# Substitutions in a minibinder against a bacterial winged helix-turn-helix regulator

The binder covered a largely helical, polar surface of its target, a bacterial winged helix-turn-helix transcriptional regulator. One target helix ran through the site, presenting small side chains at one end and basic ones at the other, with loop and strand residues alongside. All structures and binding outcomes described here were computed, not measured.

Target sequence: MDQLLQRFTALAHRNRLEIIRLLLQANYCVQALAHRLEISQGAVSQHLKILREAGLVRGEKRGYQTHYQVEREVVAEIAQALTAMIADSPDKCHGCCERHQSSPAE

Starting binder (87 residues): SVRELFQDSPNADFLDFLDEYVKEKGNPEAIKVVNYYDNKFFFLNQFFEDLEDEGEGEDEEELEEMYKIMFQQLKEELLDKLDEILA

Predicted complex (target, then binder):
């Protein structure tokens, strides 16, 4: 739960969501992200620090520039955690929706 | 003052908001100063990212504390200069 909270906190910012969206399309360095977002390189590096600390992105050195990419597995874990929360009521379904649960389906 | 507006901003938002603020004011000297310190913040972040990735003999708690001190020093310097320029 604390790790999940950290991950959501890292995503809860307009610029950080946009950084994730851009990095899912291609690997970018700080300069390229700053250009696309129209904010400074220092600001981008602050946002990337938060995303890195939450495990959502990683950097790779290419010369003396670092290129970033999304840790897709971590994003998938967040999605799975949310999905598990809403699916995590089998006893309630058995109690409320008897045969309507369709547990053999599927 | 600039300090009063931004002293308590979270570090991640500080540079975003400050850059917008000085650009909206249109003061070329303030914009130059922000750009100068923006470079310093960028290199500070890269320096500590490299130390973390390579494990340069500092534990993560000590590195984070050093980072916070250096970040705060740069923030204080920047805010002092902007208050002189824009006050």
């Amino acid at each position: 739960m604390d790790q999940l909270l950290q991950r959501f906190t890292a995503l809860a910012h307009r610029n950080r969501l946009e950084i994730i969206r851009l990095l899912l399309q291609a690997n970018y360095c700080v300069q390229a992200l700053a250009h696309r977002l129209e904010i400074s390189q220092g600001a981008v590096s602050q946002h990337l620090k938060i995303l890195r600390e939450a495990g959502l992105v990683r950097g790779e050195k290419r010369g003396y520039q670092t290129h970033y990419q999304v840790e897709r597995e971590v994003v998938a874990e967040i999605a799975q955690a949310l999905t598990a929360m809403i699916a995590d009521s089998p006893d309630k379904c058995h109690g409320c929706c008897e045969r309507h649960q369709s547990s053999p389906a599927e | 003052s600039v300090r009063e507006l931004f002293q308590d901003s979270p570090n991640a938002d500080f540079l975003d908001f400050l850059d917008e603020y000085v650009k909206e004011k249109g003061n070329p000297e303030a914009i130059k100063v922000v750009n100068y310190y923006d470079n310093k913040f960028f290199f500070l972040n890269q320096f500590f990212e490299d130390l973390e990735d390579e494990g340069e003999g500092e534990d993560e708690e000590e590195l984070e504390e050093m980072y916070k001190i250096m970040f705060q020093q740069l923030k204080e310097e920047l805010l002092d200069k902007l208050d002189e320029i824009l006050a």

In the starting model, binder helix 2 lay against target His13, Asn15, Gly42, Ala43 and His47. Helix 3 ran from target Ser40 to Arg52, Lys61 and Tyr68, and helix 4 met target Gln46 and Lys49. All substitutions were in the binder. Each mutant was made from, and compared with, the best design so far (the reference), and its substitutions were discarded unless stated otherwise.

(1) Of the starting design and the Asn45Trp/Tyr67His mutant, the better predicted binder was the starting design, by a wide margin. Binder Asn45 had hydrogen-bonded to target Ser45 and Gln46, while binder Tyr67 had bonded to the same glutamine and rested against target Lys49. The mutant could not be placed reliably on the target. Tryptophan may have crowded the target helix, or the shorter histidine may have fallen short of the tyrosine's partners.

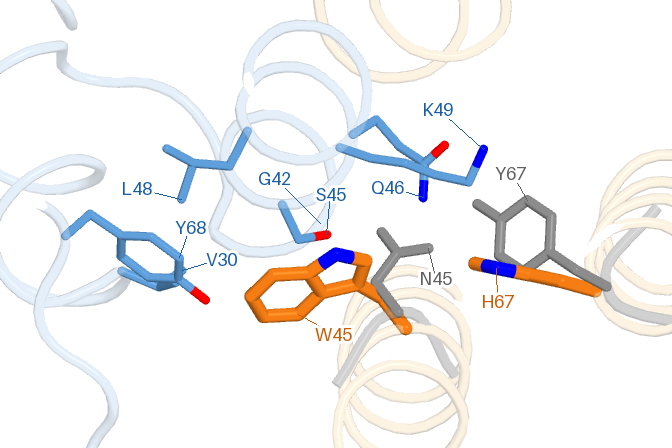
Asn45Trp and Tyr67His near target Ser45, Gln46 and Lys49, with old side chains in gray, new ones in orange and target residues in blue. Each close-up shows one of several predicted models, with close polar atoms joined by dashes; the description keeps to bonds found in a majority of the models.

(2) The Asn35Lys/Glu58Lys mutant showed essentially unchanged predicted binding. Neither position 35, in binder helix 3, nor position 58, in a loop, engaged the target consistently before or after, which probably explains why the added positive charge was tolerated. A new contact between binder Ala12 and target His47 brought no evident benefit.

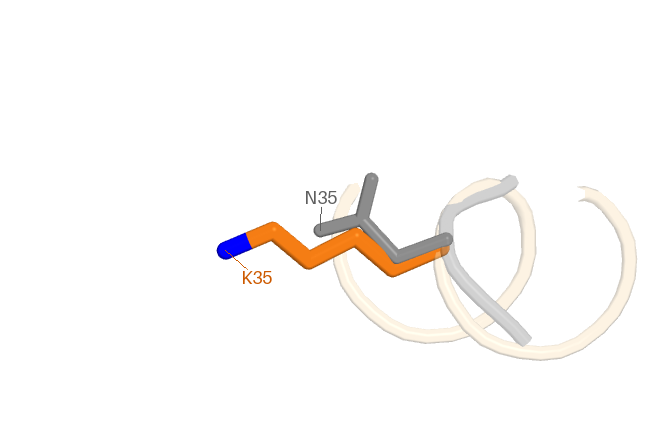
Asn35Lys, with no target residue near enough to be drawn.

(3) With Leu15Phe and Glu49Asp on the binder, predicted affinity fell sharply relative to the reference. Leu15, in binder helix 2, had fitted against target Gly42 and Ala43. Glu49, in binder helix 3, had formed a salt bridge with target Arg52 and a hydrogen bond with target Tyr68. No dependable bound arrangement emerged for the mutant. The ring may have been too bulky, or the aspartate too short to reach both partners.

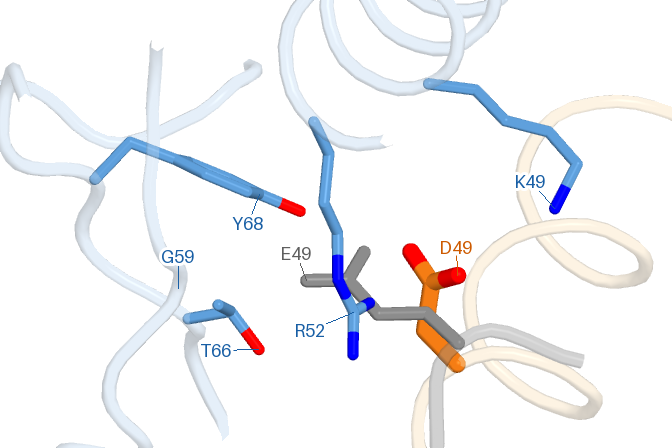
Glu49Asp near target Arg52, Thr66 and Tyr68.

(4) After Glu52Ile, the binder showed a large loss in predicted affinity. The glutamate, in helix 3, had paired with target Arg52, whereas isoleucine found no lasting partner. Binder Asn45 also lost its hydrogen bond to target Gln46, and binder Glu49 its packing against target Tyr68. This single substitution suggested that acidic side chains near the arginine helped to seat helix 3.

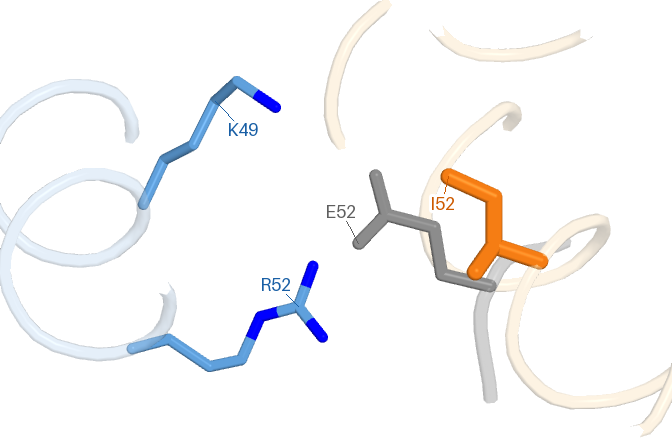
Glu52Ile near target Lys49 and Arg52.

(5) The binder carrying Ser9Leu and Asn45Thr outperformed the reference in predicted binding. Binder loop position 9 made no persistent target contact with either side chain. Binder Thr45 kept the hydrogen bond to target Gln46 but gave up the asparagine's contacts with target Ser45. Binder Asn11 and Ala12 settled against target Gln46, and the alanine also against target His47, while some contact with target Tyr68 was lost. Closer seating of helix 2 may explain the gain, although neither substitution could be credited alone. Both were carried forward in the new reference.

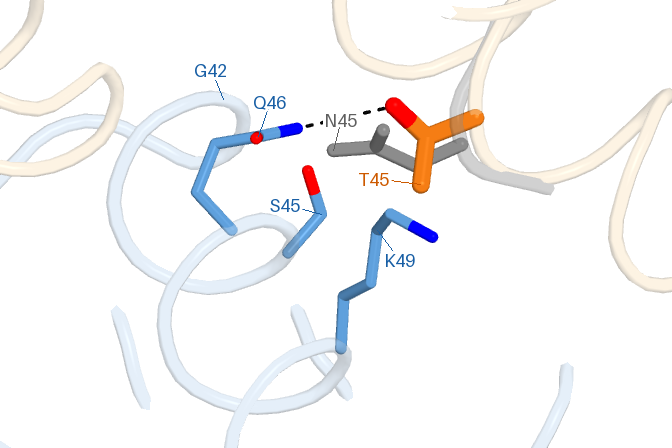
Asn45Thr near target Gly42, Ser45, Gln46 and Lys49.

(6) Between the reference and the Thr45Tyr/Asp53Tyr mutant, neither was clearly the better predicted binder. Binder Tyr45 exchanged the bond to target Gln46 for bonds to target Arg52 and Tyr68, and lay against target Ser45 and Lys49. Further along helix 3, binder Tyr53 replaced a salt bridge to target Arg52 with packing and a backbone hydrogen bond at target Gly59, while binder Glu52 took up the arginine. The gains and losses may have roughly cancelled.

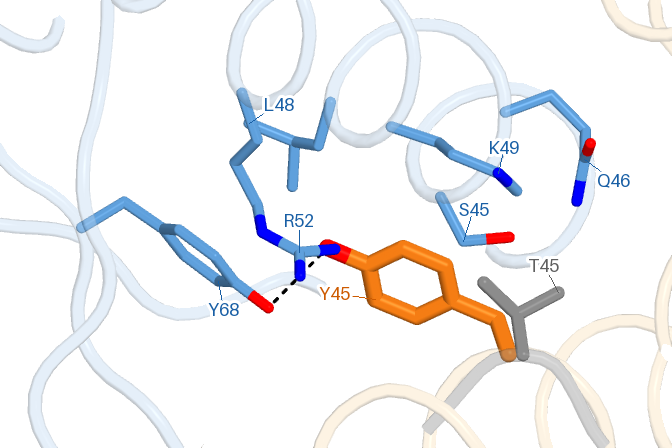
Thr45Tyr near target Ser45, Lys49, Arg52 and Tyr68.

(7) The Phe42Gln/Phe71Tyr mutant showed greatly reduced predicted binding. Phe42, in binder helix 3, had covered target Val30 and Ser45, but glutamine instead lay against target Gln41 and hydrogen-bonded to it. In binder helix 4, Tyr71 met target Gln46 as phenylalanine had. Uncovering the nonpolar valine seemed the likelier cause, though a cost from the added hydroxyl was not excluded.

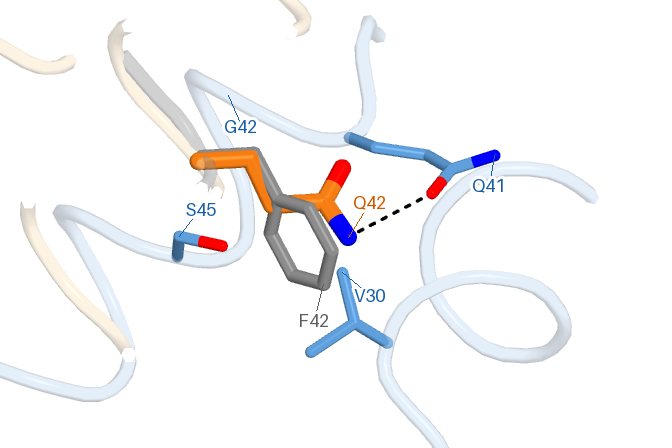
Phe42Gln near target Val30, Gln41 and Ser45.

(8) With Asp38Glu on the binder, computed affinity dropped far below that of the reference. The aspartate, in helix 3, had hydrogen-bonded to target Ser40 and the backbone of target Gly42. Glutamate retained the serine but lost the backbone bond, and binder Glu49 no longer packed against target Arg52. Since charge was conserved, the extra methylene probably carried the carboxylate out of position at the start of the target helix.

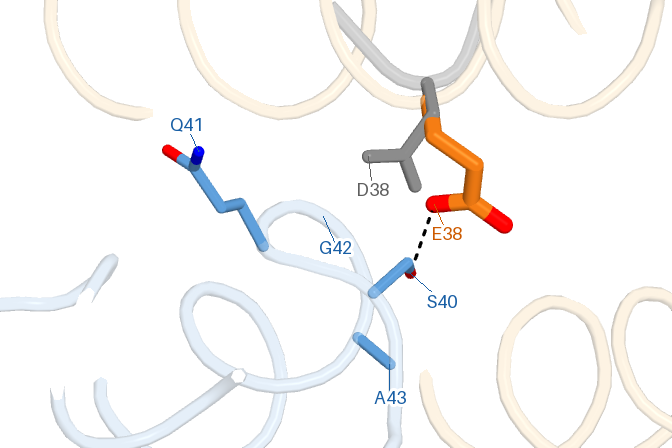
Asp38Glu near target Ser40, Gln41 and Gly42.

(9) After Leu15Tyr and Glu49Tyr, the binder showed a large loss in modelled affinity. Binder Tyr15 touched target Ser40 and Ala43 but left target Gly42. Binder Tyr49 lay against target Arg52 and bonded to the backbone of target Gly59, giving up the salt bridge and the bond to target Tyr68. Binder Asp53 also lost its bridge to the arginine. Weaker charge pairing, a poor fit of the ring at position 15, or both could have been responsible.

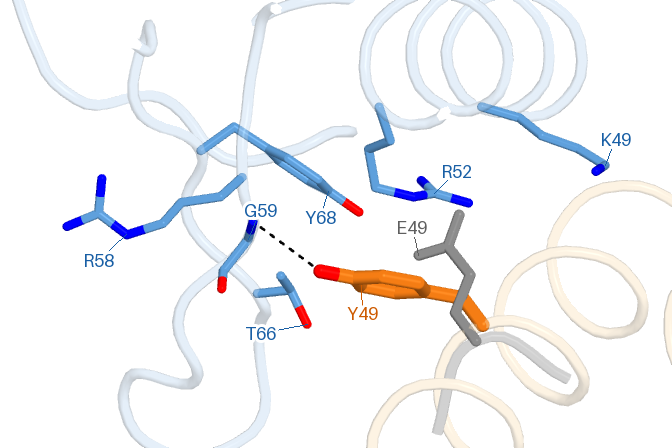
Glu49Tyr near target Arg52, Gly59 and Tyr68.

(10) The binder carrying Asp38Ser and Phe42Tyr fell far short of the reference in predicted binding. The contacts did not explain this: binder Ser38 kept the bonds to target Ser40 and Gly42, and binder Tyr42 still covered target Val30 and Ser45 while adding Gln41. A neutral serine may have suited the positive end of the target helix dipole less well, or the tyrosine hydroxyl may have been costly to bury.

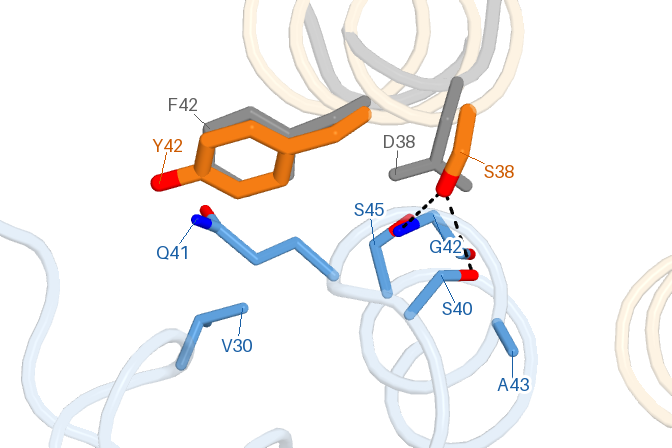
Phe42Tyr and Asp38Ser near target Val30, Ser40, Gln41 and Gly42.

(11) Of the reference and the Glu64Asp mutant, neither was predicted to bind appreciably better. Shortening this helix 4 side chain removed its salt bridge to target Lys49 and left it near the like charge of target Glu53. The bridge apparently contributed little, perhaps because the neighbouring repulsion offset it.

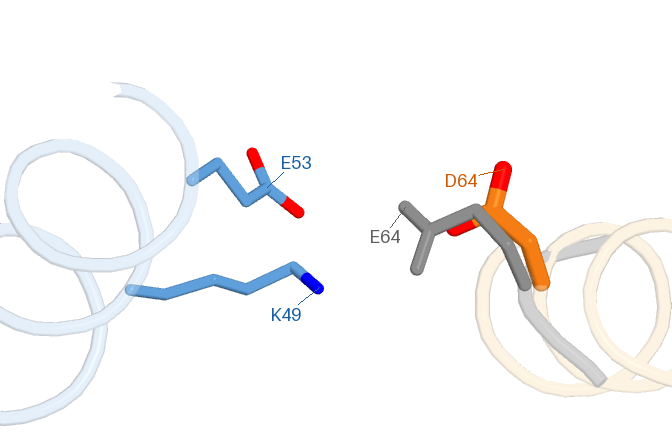
Glu64Asp near target Lys49 and Glu53.

(12) The Ala12Leu/Asp50Ser mutant showed much weaker predicted binding. In binder helix 2, Leu12 added target Ala43 and Ile50 to the alanine's contacts, but binder Asn11 lost its packing against target Gln46 and binder Asp13 its bond to target His13. In binder helix 3, Ser50 made only a hydrogen bond to target Lys61, where aspartate had formed a salt bridge. The leucine may have displaced its neighbours, and the missing charge may also have mattered.

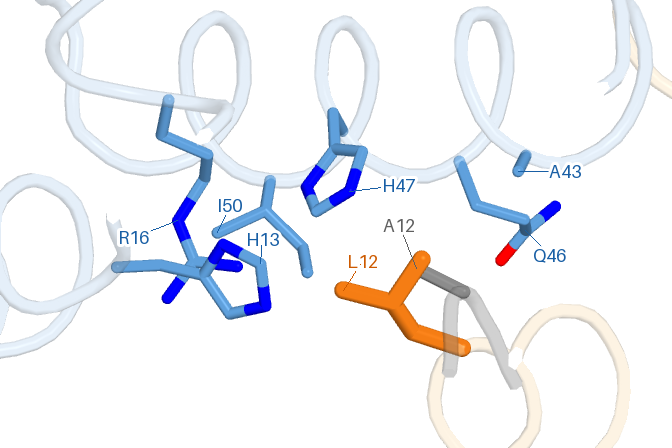
Ala12Leu near target His13, Ala43, Gln46, His47 and Ile50.

(13) With Glu49Leu and Tyr67Val on the binder, predicted affinity decreased steeply. Binder Leu49 lay against target Lys49 and Arg52 but could form neither the salt bridge nor the bond to target Tyr68. Binder Val67 no longer held target Gln46 or Lys49. Both substitutions removed polar groups from a polar surface, and either could have caused the loss.

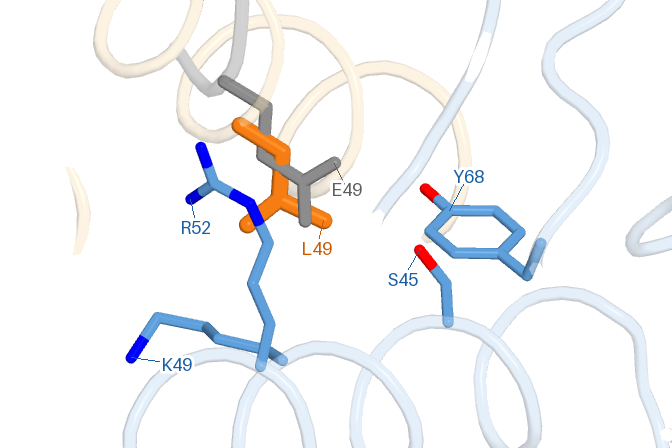
Glu49Leu near target Lys49, Arg52 and Tyr68.

(14) After Asp53Ser and Glu64Trp, the binder was expected to have far lower affinity than the reference. Binder Ser53 lost the salt bridge to target Arg52, although binder Glu52 formed one instead. Binder Trp64 rested against target Lys49 without pairing its charge. Because mutant 11 had shed that bridge harmlessly, the missing acid at position 53 or the bulk of tryptophan seemed more plausible causes.

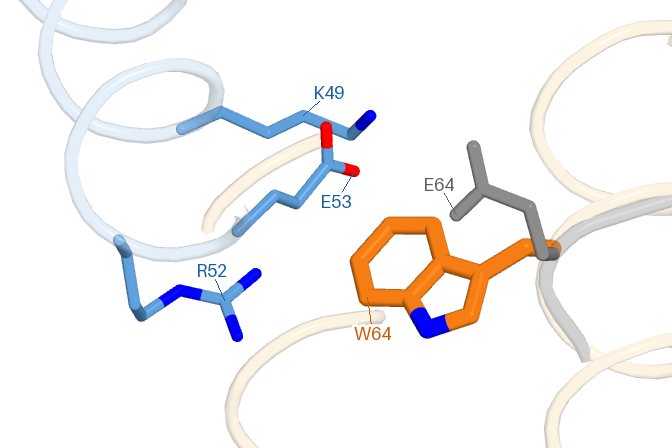
Glu64Trp near target Lys49, Arg52 and Glu53.

(15) The binder carrying Asp16Glu surpassed the reference in predicted binding. In the reference, this helix 2 aspartate had only rested against target Ile39, lacking the starting design's hydrogen bonds to target Asn15 and His47. Glutamate kept the packing and restored those bonds, probably through its longer reach. Binder Gln46 also regained its bond to target Tyr68, and binder Glu52 its bridge to target Arg52. The mutant became the reference.

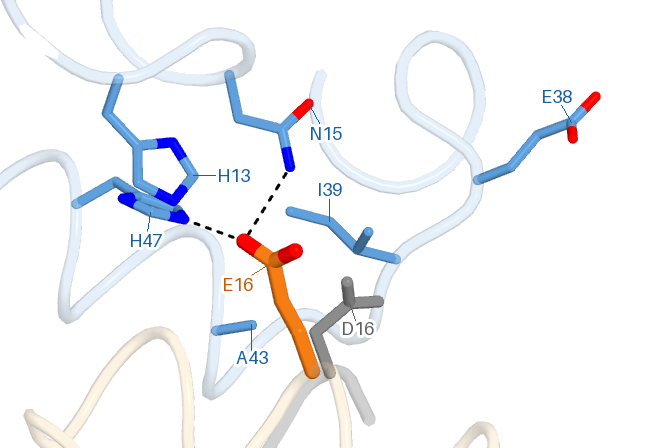
Asp16Glu near target Asn15, Ile39 and His47.

(16) Of the reference and the Asn11Asp/Glu16Leu mutant, the reference was by far the better predicted binder. Binder Leu16 still met target Ile39 but could not hydrogen-bond to target Asn15 or His47, and binder Asp11 only grazed target Gln46, against which asparagine had packed. The helix 3 contacts regained in mutant 15 disappeared. This was consistent with a need for a polar tip at position 16, although the new charge at position 11 may have contributed.

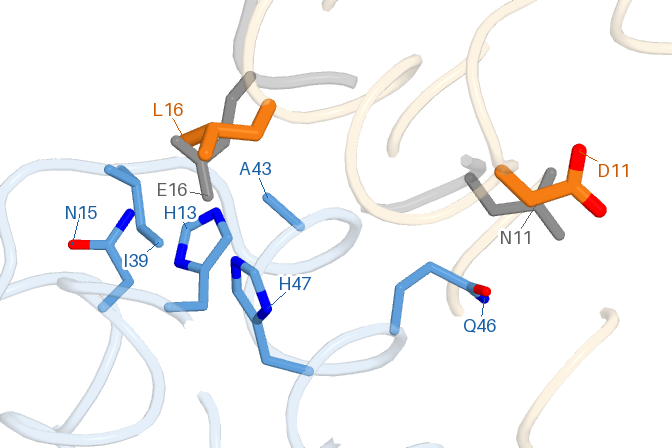
Glu16Leu and Asn11Asp near target Asn15, Ile39, Gln46 and His47.

(17) The Leu5Gln mutant showed about the same predicted binding as the reference. Neither side chain at this helix 1 position made sustained contact with the target, so the change in polarity presumably left the interface undisturbed.

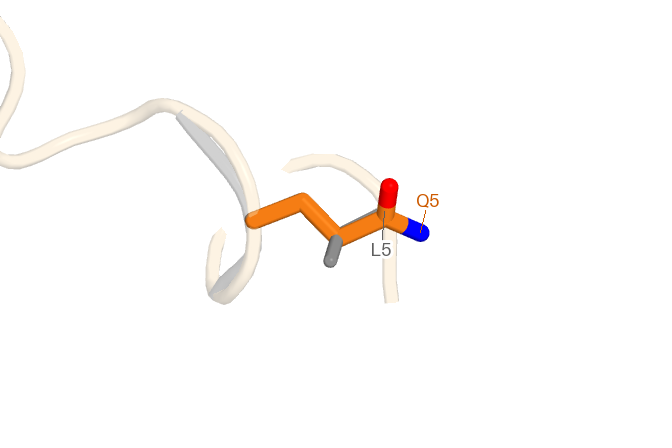
Leu5Gln, with no target residue near enough to be drawn.

The best design overall was mutant 15, which carried Ser9Leu, Asp16Glu and Asn45Thr. It was predicted to bind far better than the starting design, and its interface was modelled with confidence.

Final binder: SVRELFQDLPNADFLEFLDEYVKEKGNPEAIKVVNYYDNKFFFLTQFFEDLEDEGEGEDEEELEEMYKIMFQQLKEELLDKLDEILA

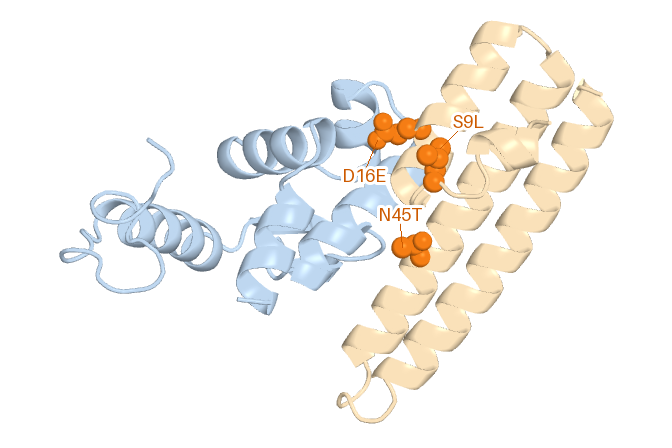
The final complex, with the target in pale blue, the binder in pale orange and side chains that differ from the start as orange spheres.

In binder helix 2, the predictions favored glutamate at position 16, reaching target Asn15 and His47, with alanine at 12 and leucine at 15 against the target helix. In helix 3, they favored the shorter aspartate at 38 beside target Ser40 and Gly42, phenylalanine at 42 over target Val30, and threonine at 45 bonded to target Gln46, although tyrosine was tolerated there in one pairing. Acids at binder positions 49, 50, 52 and 53 complemented target Arg52, Lys61 and Tyr68, while binder Tyr67 and Phe71 in helix 4 met target Gln46. The evidence was most direct at positions 16, 38 and 52, with the other preferences inferred from paired substitutions.

Binder positions 5, 35 and 58 accepted the changes tried, and position 64 accepted a shorter acid. The predictions disfavored lengthening binder Asp38 and, in most combinations, removing acids that faced the basic patch, enlarging positions 12 or 15, making position 42 more polar, or shrinking position 67. Additional contacts alone did not reliably improve predicted binding.